The starting design is a 64-residue minibinder that sits against an SRPBCC family protein from Streptomyces. Its second helix lies across the target's strands and nearby loops, while its first helix makes sparser contact. Nothing here comes from experiment: the structures and the effects on binding are all computed predictions.

Target sequence: MYTPPARRVNFIFVPPEDDAGAWNFRMDDFTQRLQNGFPGAWLQDEGRTGPRGAETFAFEIELDPGEWIEGLVTSPFENIASVTVEKATTREGACFAAWLRDIYVPTPDLVQFTTEFALGNGIDGQWPLPADGDADALAEVLQAHIDEVEELLGEEG

Starting design: MRRREERRARKEERLRYLQRKEEEIEKRIENENFKDPKAKSKLKQQLVIIQAEIVFLEDWLSAN

Predicted complex (target, then binder):
């Protein structure tokens, strides 16, 4: 059976759409907890980025020995942020998402996501991340999103 | 060549669109009288996502 190559996307993790402050986000807390969860994490204060100046940190974390992913956390308002993992497979995205859901956010039902793949193709909206399940289950959810986007694009073209 | 210039032009157009939308949403957040606090939260959430995409586009355009 033909299996196409794995797609790498930027996964954007956010609070629920109607409760943008639900994480009670603080950058100093997030960066400290990221380092606790991923010893050896590299962090860089990027200052304010984008035309309206959102506080931004870049990070690199090691998911498995020798396997590093890059990410970005941006906070345009007090208590409100998004966290992106860049150029990640669904496994890598799910690994991070499980930590975010289970360790960082106040309760496990507070994570939703989108991708630059969906946004760049005009597909708006946020998808729920399941409040339970392991990283393999989360990877299936992330893959289903990618498959849905691909199907919508294929039907149009 | 021509395809590379077209890809860059589309991303520049997307960036300009997002920057205008960002400005419009910021003005609404600052000026609109929200009866429903969830409506204000939805606008802030839209802005969070827009700003993340702007960062990605700016990084891409800087490198290409």
């Amino acid at each position: 059976m033909y299996t196409p190559p794995a797609r790498r996307v930027n996964f954007i993790f956010v609070p629920p759409e109607d409760d943008a402050g639900a994480w009670n986000f603080r950058m100093d807390d997030f960066t400290q907890r990221l380092q606790n969860g991923f010893p050896g994490a590299w962090l860089q204060d990027e200052g304010r980025t984008g035309p309206r100046g959102a506080e931004t940190f870049a990070f690199e974390i090691e998911l498995d020995p020798g396997e590093w992913i890059e990410g970005l956390v941006t906070s345009p308002f007090e208590n409100i942020a998004s966290v992106t993992v860049e150029k990640a497979t669904t496994r890598e995205g799910a690994c991070f998402a499980a930590w975010l859901r289970d360790i960082y956010v106040p309760t496990p039902d507070l994570v939703q996501f989108t991708t630059e793949f969906a946004l760049g193709n005009g597909i708006d909206g946020q998808w729920p991340l399941p409040a339970d399940g392991d990283a393999d289950a989360l990877a299936e959810v992330l893959q289903a999103h990618i498959d849905e986007v691909e199907e919508l694009l294929g039907e149009e073209g | 060549m021509r395809r590379r210039e077209e890809r860059r032009a589309r991303k520049e157009e997307r960036l300009r669109y997002l920057q205008r939308k960002e400005e419009e949403i910021e003005k609404r957040i600052e000026n609109e009288n929200f009866k429903d606090p969830k409506a204000k939260s939805k606008l802030k959430q839209q802005l969070v996502i827009i700003q993340a995409e702007i960062v990605f586009l700016e990084d891409w355009l800087s490198a290409n």

On the binder's second helix, Lys38, Ser41 and Lys42 meet the target's acidic loop around Asp18, and Gln45 hydrogen bonds to target Gln126 and the backbone of target Pro15. Binder Lys44, Leu47 and Val48 gather around target Pro76 and Phe77, binder Ile49 and Glu53 rest against target Leu119, and binder Phe56 covers a patch around target Thr84. From the first helix, Arg14, Glu22 and Ile29 reach target Leu119, Pro51 and Phe77, respectively. This design is the first running best, and every change below is made in the binder.

What happens with p.Glu13Ala and p.Glu26Ser, which remove two acidic side chains from the first helix?

Result: The pair is predicted to be advantageous, and this design becomes the running best. Binder Glu26 only grazes target Arg52, whereas Ser26 hydrogen bonds to it. Position 13 has no lasting contact with the target either way. The new bond is a plausible reason for the gain, although neither change is tested alone.

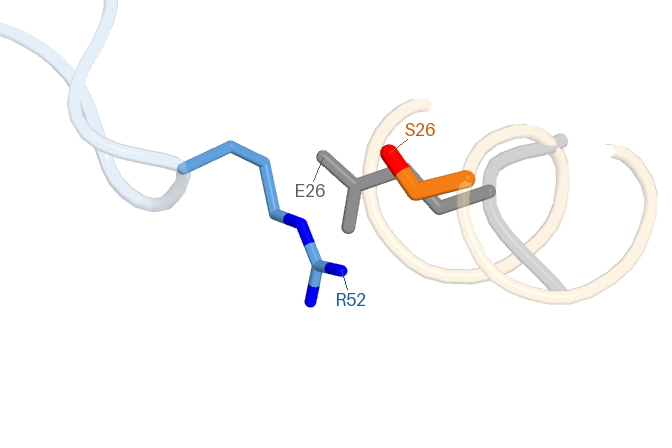
The p.Glu26Ser change beside target Arg52, with the old side chain in gray, the new one in orange and the target in blue. These views use one predicted model apiece and draw its polar contacts as dashes; a bond that most other predictions lack is treated as absent in the text.

How does the binder respond to p.Glu30Asp, which shortens a first-helix side chain but keeps its charge?

Result: The change is predicted to be advantageous and is carried forward. Both residues form a salt bridge with target Arg52. Elsewhere, the backbone of binder Ser26 gains a hydrogen bond to that arginine, and binder Glu23 and Lys38 settle against target Pro51 and Asp18. The shorter bridge may let the helices sit more snugly.

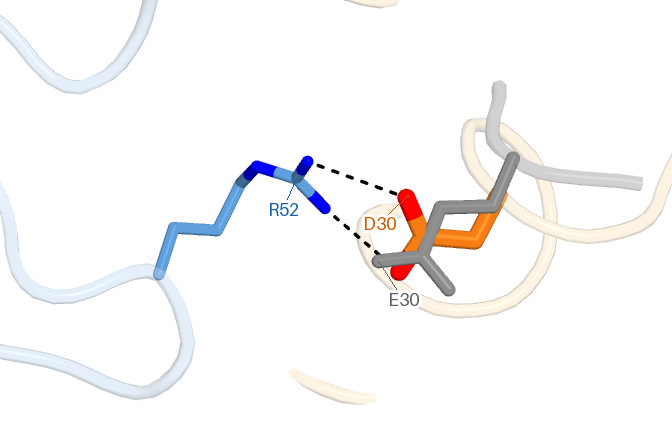
The p.Glu30Asp change beside target Arg52.

What follows when p.Ile29Arg in the first helix joins p.Gln45Arg and p.Val48Leu in the second?

Result: This combination is predicted to be severely damaging, so the running best stands. Beforehand, binder Ile29 touches target Phe77, Gln45 bonds to target Pro15 and Gln126, and Val48 fits against target Pro76 and Ser82. Afterwards, the binder cannot be placed reliably, so its contacts are unknown. Added bulk and charge may crowd these sites, but no single change can be blamed.

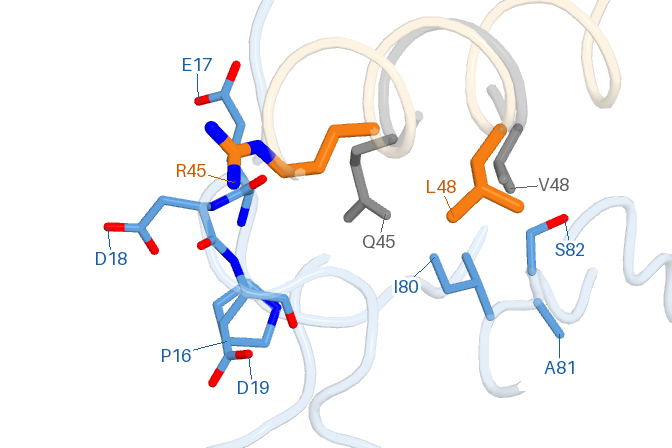
The p.Gln45Arg and p.Val48Leu changes laid onto the earlier design's pose, with target Pro16 to Asp19 and Ile80 to Ser82.

What does p.Phe56Ala do, trimming a ring late in the second helix to a methyl group?

Result: It is predicted to be damaging and is dropped. Binder Phe56 lies against target Asn10, Ile12, Thr84 and Glu116, while Ala56 merely brushes target Asn10 and Glu116. Alanine is probably too small to cover this patch.

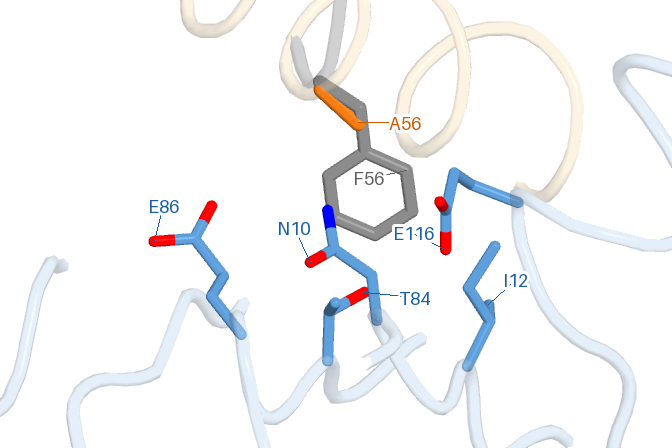
The p.Phe56Ala change among target Asn10, Ile12, Thr84, Glu86 and Glu116.

How does a design with p.Ser26Asp and p.Lys38Asn, one change in each helix, fare?

Result: Together they are predicted to be strongly damaging, and neither is kept. Binder Asp26 trades serine's hydrogen bonds to target Arg52 for a salt bridge. Asn38 gives up lysine's salt bridge to target Asp18 and hardly reaches it. Binder Ser41 also loses bonds to the backbone of target Asp18 and Asp19, which suggests a loosened hold on the acidic loop.

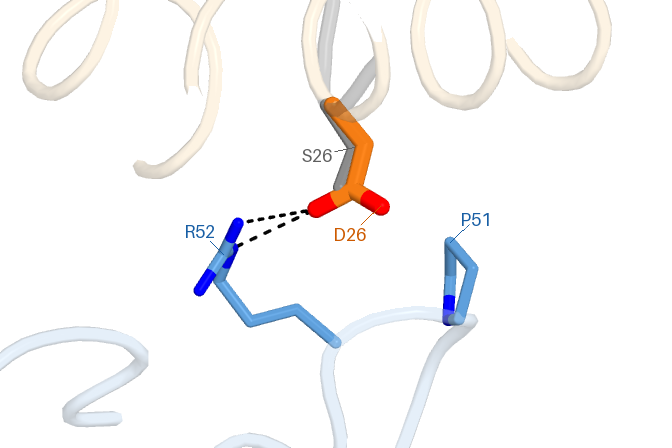
The p.Ser26Asp change beside target Pro51 and Arg52.

What is the effect of p.Leu47Pro, in the middle of the second helix?

Result: Proline is predicted to be damaging, so leucine stays. Binder Leu47 touches target Arg52 and Phe77, but Pro47 reaches only the phenylalanine. Proline also lacks the backbone NH that a helix uses for hydrogen bonding, so distortion may add to the cost.

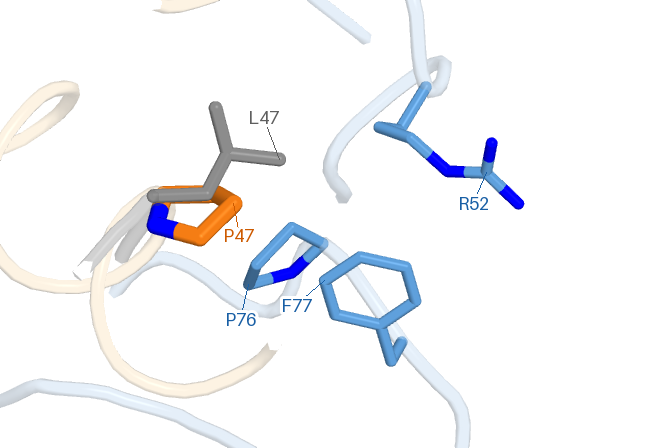
The p.Leu47Pro change with target Arg52, Pro76 and Phe77.

What comes of combining p.Arg14Tyr and p.Glu23Arg in the first helix with p.Glu53Asp in the second?

Result: The set is predicted to be damaging and leaves the running best unchanged. Binder Tyr14 leans on target Gly120 in place of arginine's hydrogen bond to the backbone of target Leu119. Arg23 loses glutamate's contact with target Pro51, while Asp53 still touches target Leu119. The first-helix losses may outweigh new packing by binder Val48 and Ile49, though the three effects cannot be separated.

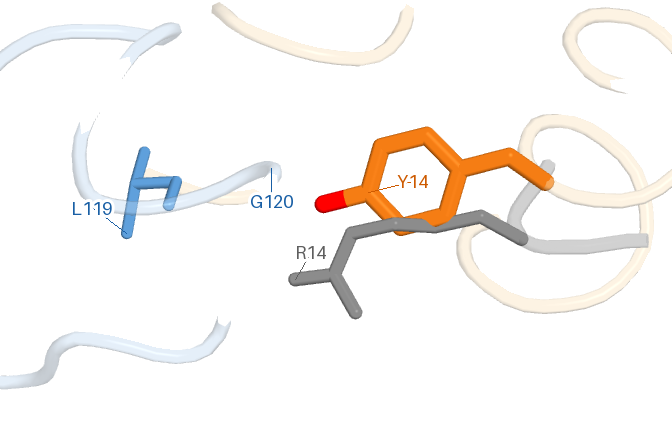
The p.Arg14Tyr change beside target Leu119 and Gly120.

What if p.Ser26Glu restores the original glutamate while p.Phe56Tyr adds a hydroxyl to the ring?

Result: The changes are predicted to be damaging, and both are set aside. Binder Glu26 forms a salt bridge with target Arg52 but lacks the hydrogen bonds of Ser26. Tyr56 keeps target Glu116 and loses target Asn10, Ile12 and Thr84. Either change could be responsible; a new salt bridge does not guarantee a better design.

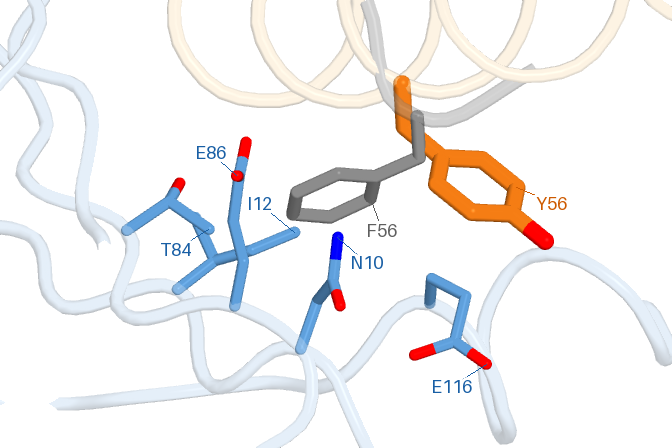
The p.Phe56Tyr change among target Asn10, Ile12, Thr84, Glu86 and Glu116.

How does the second helix take p.Lys44Gly and p.Glu53Ser, which shrink two charged residues?

Result: They are predicted to be highly damaging and go no further. In the running best, binder Lys44 lies against target Phe77 and Ile80, and Glu53 against target Leu119, showing how long charged side chains can also supply packing. The new design finds no dependable position on the target. Lost packing and glycine's tendency to weaken helices are both possible causes.

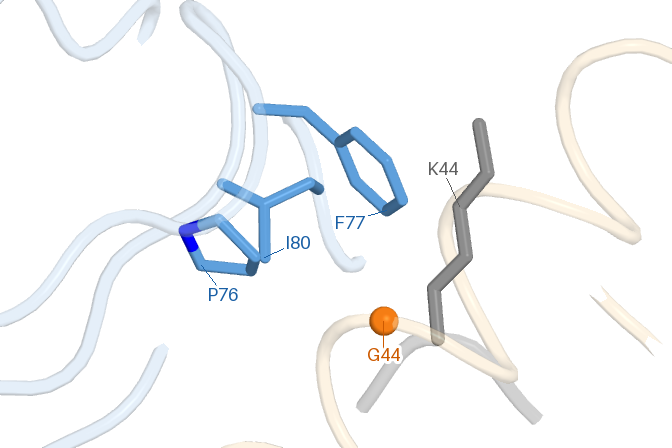
The p.Lys44Gly change with target Pro76, Phe77 and Ile80.

What happens when p.Ala52Phe puts an aromatic ring on the second helix, facing the target's strands?

Result: This single change is predicted to be severely damaging, and alanine is retained. Binder Ala52 already touches target Ile12 despite its small size. With Phe52, no trustworthy arrangement of the complex emerges, perhaps because the ring has no room between helix and strands.

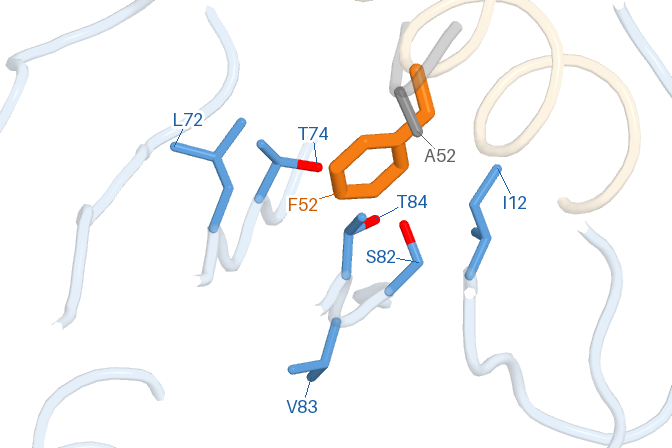
The p.Ala52Phe change with target Ile12, Leu72, Thr74, Ser82 and Thr84.

What about p.Ile49Thr, which keeps a branched side chain in the second helix but makes it smaller and more polar?

Result: Threonine is predicted to be damaging and is not adopted. Binder Ile49 contacts target Leu119 and Gln126, while Thr49 keeps only the leucine. Binder Glu23 also leaves target Pro51. The site seems to prefer a larger nonpolar surface.

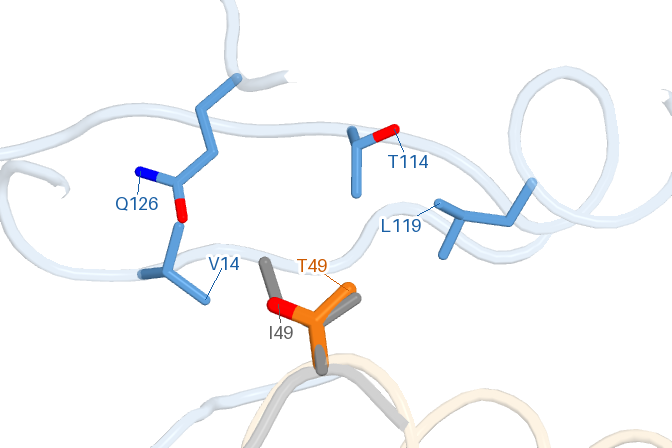
The p.Ile49Thr change among target Val14, Thr114, Leu119 and Gln126.

And what does an amide do at the same position, with p.Ile49Asn?

Result: The change is predicted to be strongly damaging, so Ile49 remains. Binder Asn49 hydrogen bonds to target Gln126 but no longer rests on target Leu119, and binder Phe56 slips away from target Ile12 and Thr84. Taken with threonine, this suggests that hydrophobic packing is worth more here than a polar bond.

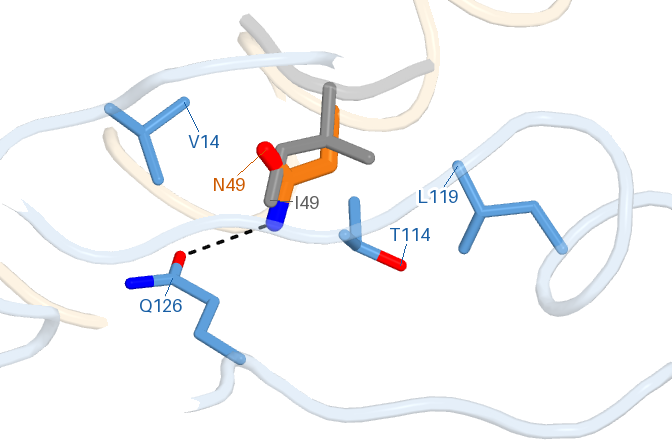
The p.Ile49Asn change among target Val14, Thr114, Leu119 and Gln126.

How do p.Lys42Arg and p.Gln45Asn, two conservative changes facing the target's acidic loop, work out?

Result: Predicted to be advantageous, the pair enters the running best. Binder Lys42 simply lies against target Glu17 and Asp18; Arg42 keeps the former contact and forms a salt bridge with the latter. Asn45 preserves glutamine's hydrogen bonds to target Pro15 and Gln126 while touching less of the surroundings, and binder Ile49 now reaches target Val14. Better charge pairing may explain the gain, but the shorter amide could also contribute.

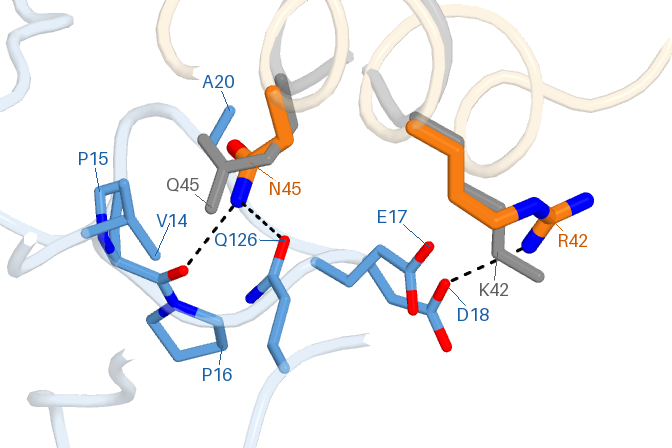
The p.Gln45Asn and p.Lys42Arg changes with target Val14 to Asp18, Ala20 and Gln126.

What do p.Ser41Asp and p.Arg42His do along that same loop?

Result: They are predicted to be damaging, and the running best holds. Binder Ser41 hydrogen bonds along the target backbone from Glu17 to Ala20. Asp41 keeps only the bond to target Ala20 and brings a negative charge close to target Asp19. His42 bonds to target Glu17 but loses the salt bridge to target Asp18. Both changes plausibly worsen the charge match.

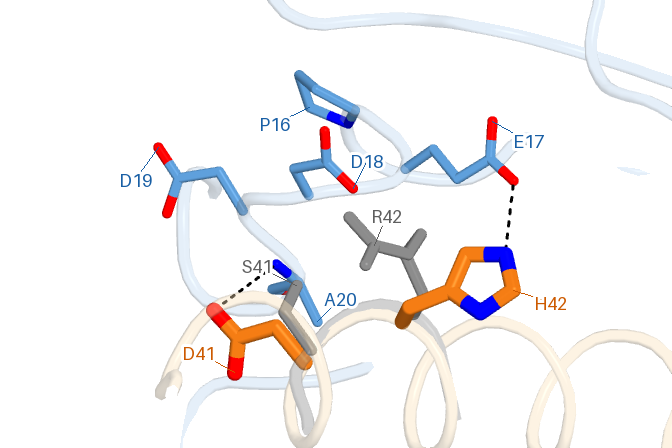
The p.Ser41Asp and p.Arg42His changes beside target Pro16 to Ala20.

What is the outcome of p.Ser41Tyr with p.Asp59Glu, toward opposite ends of the second helix?

Result: This pairing is predicted to be damaging and is discarded. Binder Tyr41 lies against target Asp18, Asp19 and Ala20 without serine's hydrogen bonds to their backbone. Glu59, like Asp59, sits near the similarly charged target Glu86. The lost bonds are the likelier cause, though the tyrosine is not tested alone.

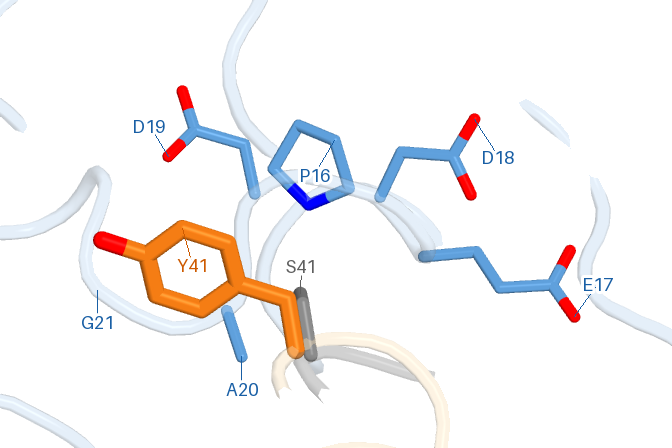
The p.Ser41Tyr change beside target Pro16 to Gly21.

What happens when p.Phe56Leu exchanges the aromatic ring for a branched aliphatic side chain?

Result: Leucine is predicted to be advantageous and joins the running best. Binder Leu56 keeps phenylalanine's contacts with target Asn10, Thr84, Glu86 and Glu116 and drops the one with target Ile12. The contacts alone do not explain the gain; leucine may simply fit more easily while still covering the patch.

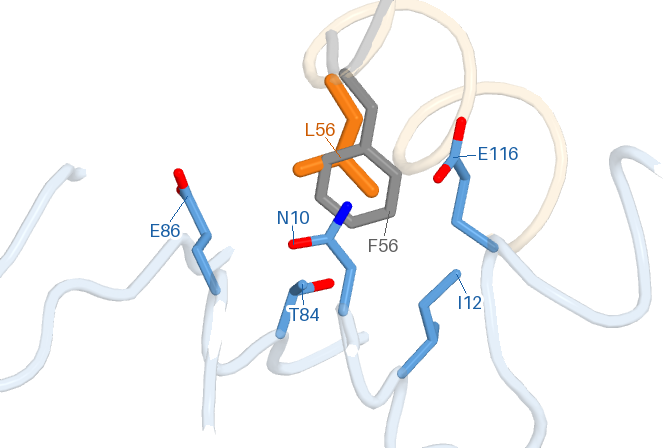
The p.Phe56Leu change among target Asn10, Ile12, Thr84, Glu86 and Glu116.

How does a design carrying p.Ala52Tyr and p.Asp59His, both opposite the target's strands, compare?

Result: The two are predicted to be very damaging together, and neither is carried forward. Where binder Ala52 touches only target Ile12, Tyr52 also meets target Leu72 and Thr84 and bonds to target Asn10 and Glu86. His59 removes the negative charge near target Glu86 but makes no stable contact. Meanwhile, binder Arg14 loses its bond to target Leu119, and Ser26 loses part of its hold on target Arg52. As with phenylalanine, a ring at position 52 may push the binder out of place.

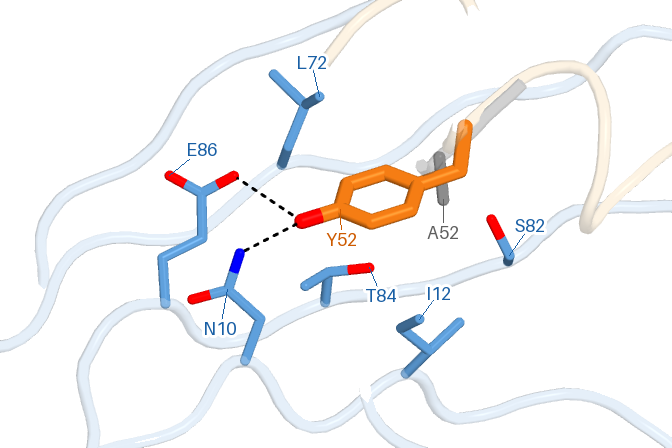
The p.Ala52Tyr change with target Asn10, Ile12, Leu72, Thr84 and Glu86.

What does p.Leu56His do by placing a polar ring late in the second helix?

Result: Histidine is predicted to be damaging, so Leu56 is kept. Binder His56 hydrogen bonds to target Asn10 and still touches target Glu116, but loses leucine's contacts with target Thr84 and Glu86. The bond apparently does not repay the lost nonpolar coverage.

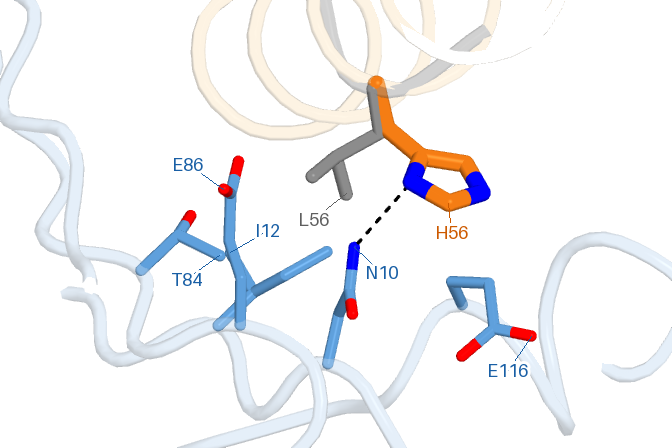
The p.Leu56His change among target Asn10, Ile12, Thr84, Glu86 and Glu116.

What follows from p.Val48Ile, p.Val55Leu and p.Asp59Lys, which enlarge two nonpolar residues and reverse a charge on the second helix?

Result: The trio is predicted to be advantageous and gives the new running best. Binder Ile48 keeps valine's contacts with target Pro76 and Ser82, loses target Phe77, and adds target Val14, Pro15 and Ile80. Position 55 shifts from target Leu72 to Thr74. Lys59 replaces a likely repulsion with salt bridges to target Glu70 and Glu86. Fuller packing and complementary charge may both help, but their shares are unknown.

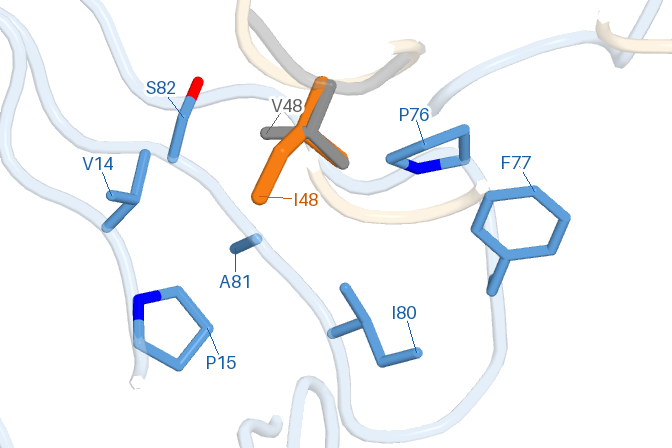
The p.Val48Ile change among target Val14, Pro15, Pro76, Phe77, Ile80 and Ser82.

This design is the best overall. Its accumulated changes are predicted to be strongly advantageous relative to the start, and its interface is modelled with confidence. It carries p.Glu13Ala, p.Glu26Ser, p.Glu30Asp, p.Lys42Arg, p.Gln45Asn, p.Val48Ile, p.Val55Leu, p.Phe56Leu and p.Asp59Lys.

Final design: MRRREERRARKEARLRYLQRKEEEISKRIDNENFKDPKAKSRLKNQLIIIQAEILLLEKWLSAN

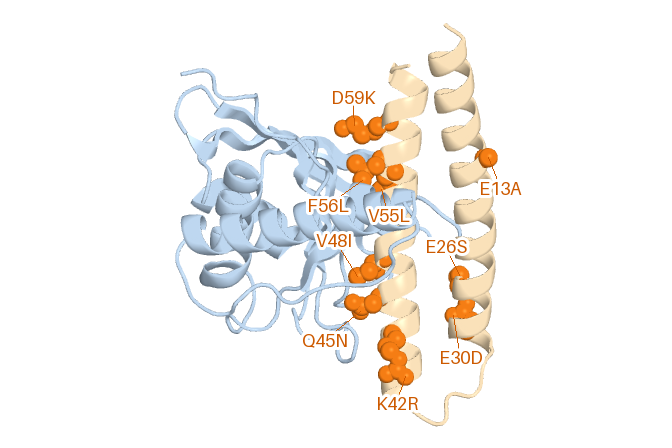
The whole final complex, with the target in pale blue, the binder in pale orange and the side chains that differ from the start as orange spheres.

For this target, the predictions favor a binder whose second helix carries most of the interface on a closely fitted nonpolar face: Leu47, Ile49, a small Ala52 and Leu56, each supported by single changes, along with Ile48 and Leu55, which arrive in a group. Around that face, mostly on the evidence of combined changes, they favor binder Ser41 and Asn45 for hydrogen bonds to the target's loop backbone, positive residues at 38 and 42 near target Asp18, and lysine at 59 near target Glu70 and Glu86. Long side chains at binder positions 44 and 53 appear to support the packing. On the first helix, the short Ser26 and Asp30 suit target Arg52.

The predictions disfavor aromatic rings at binder position 52, polar residues at 49, alanine or histidine at 56 and proline at 47. Less certainly, they also disfavor glycine at 44 and an acidic or bulky residue at 41. A new hydrogen bond or salt bridge seldom appears to pay when it costs the packing or backbone bonds already in place.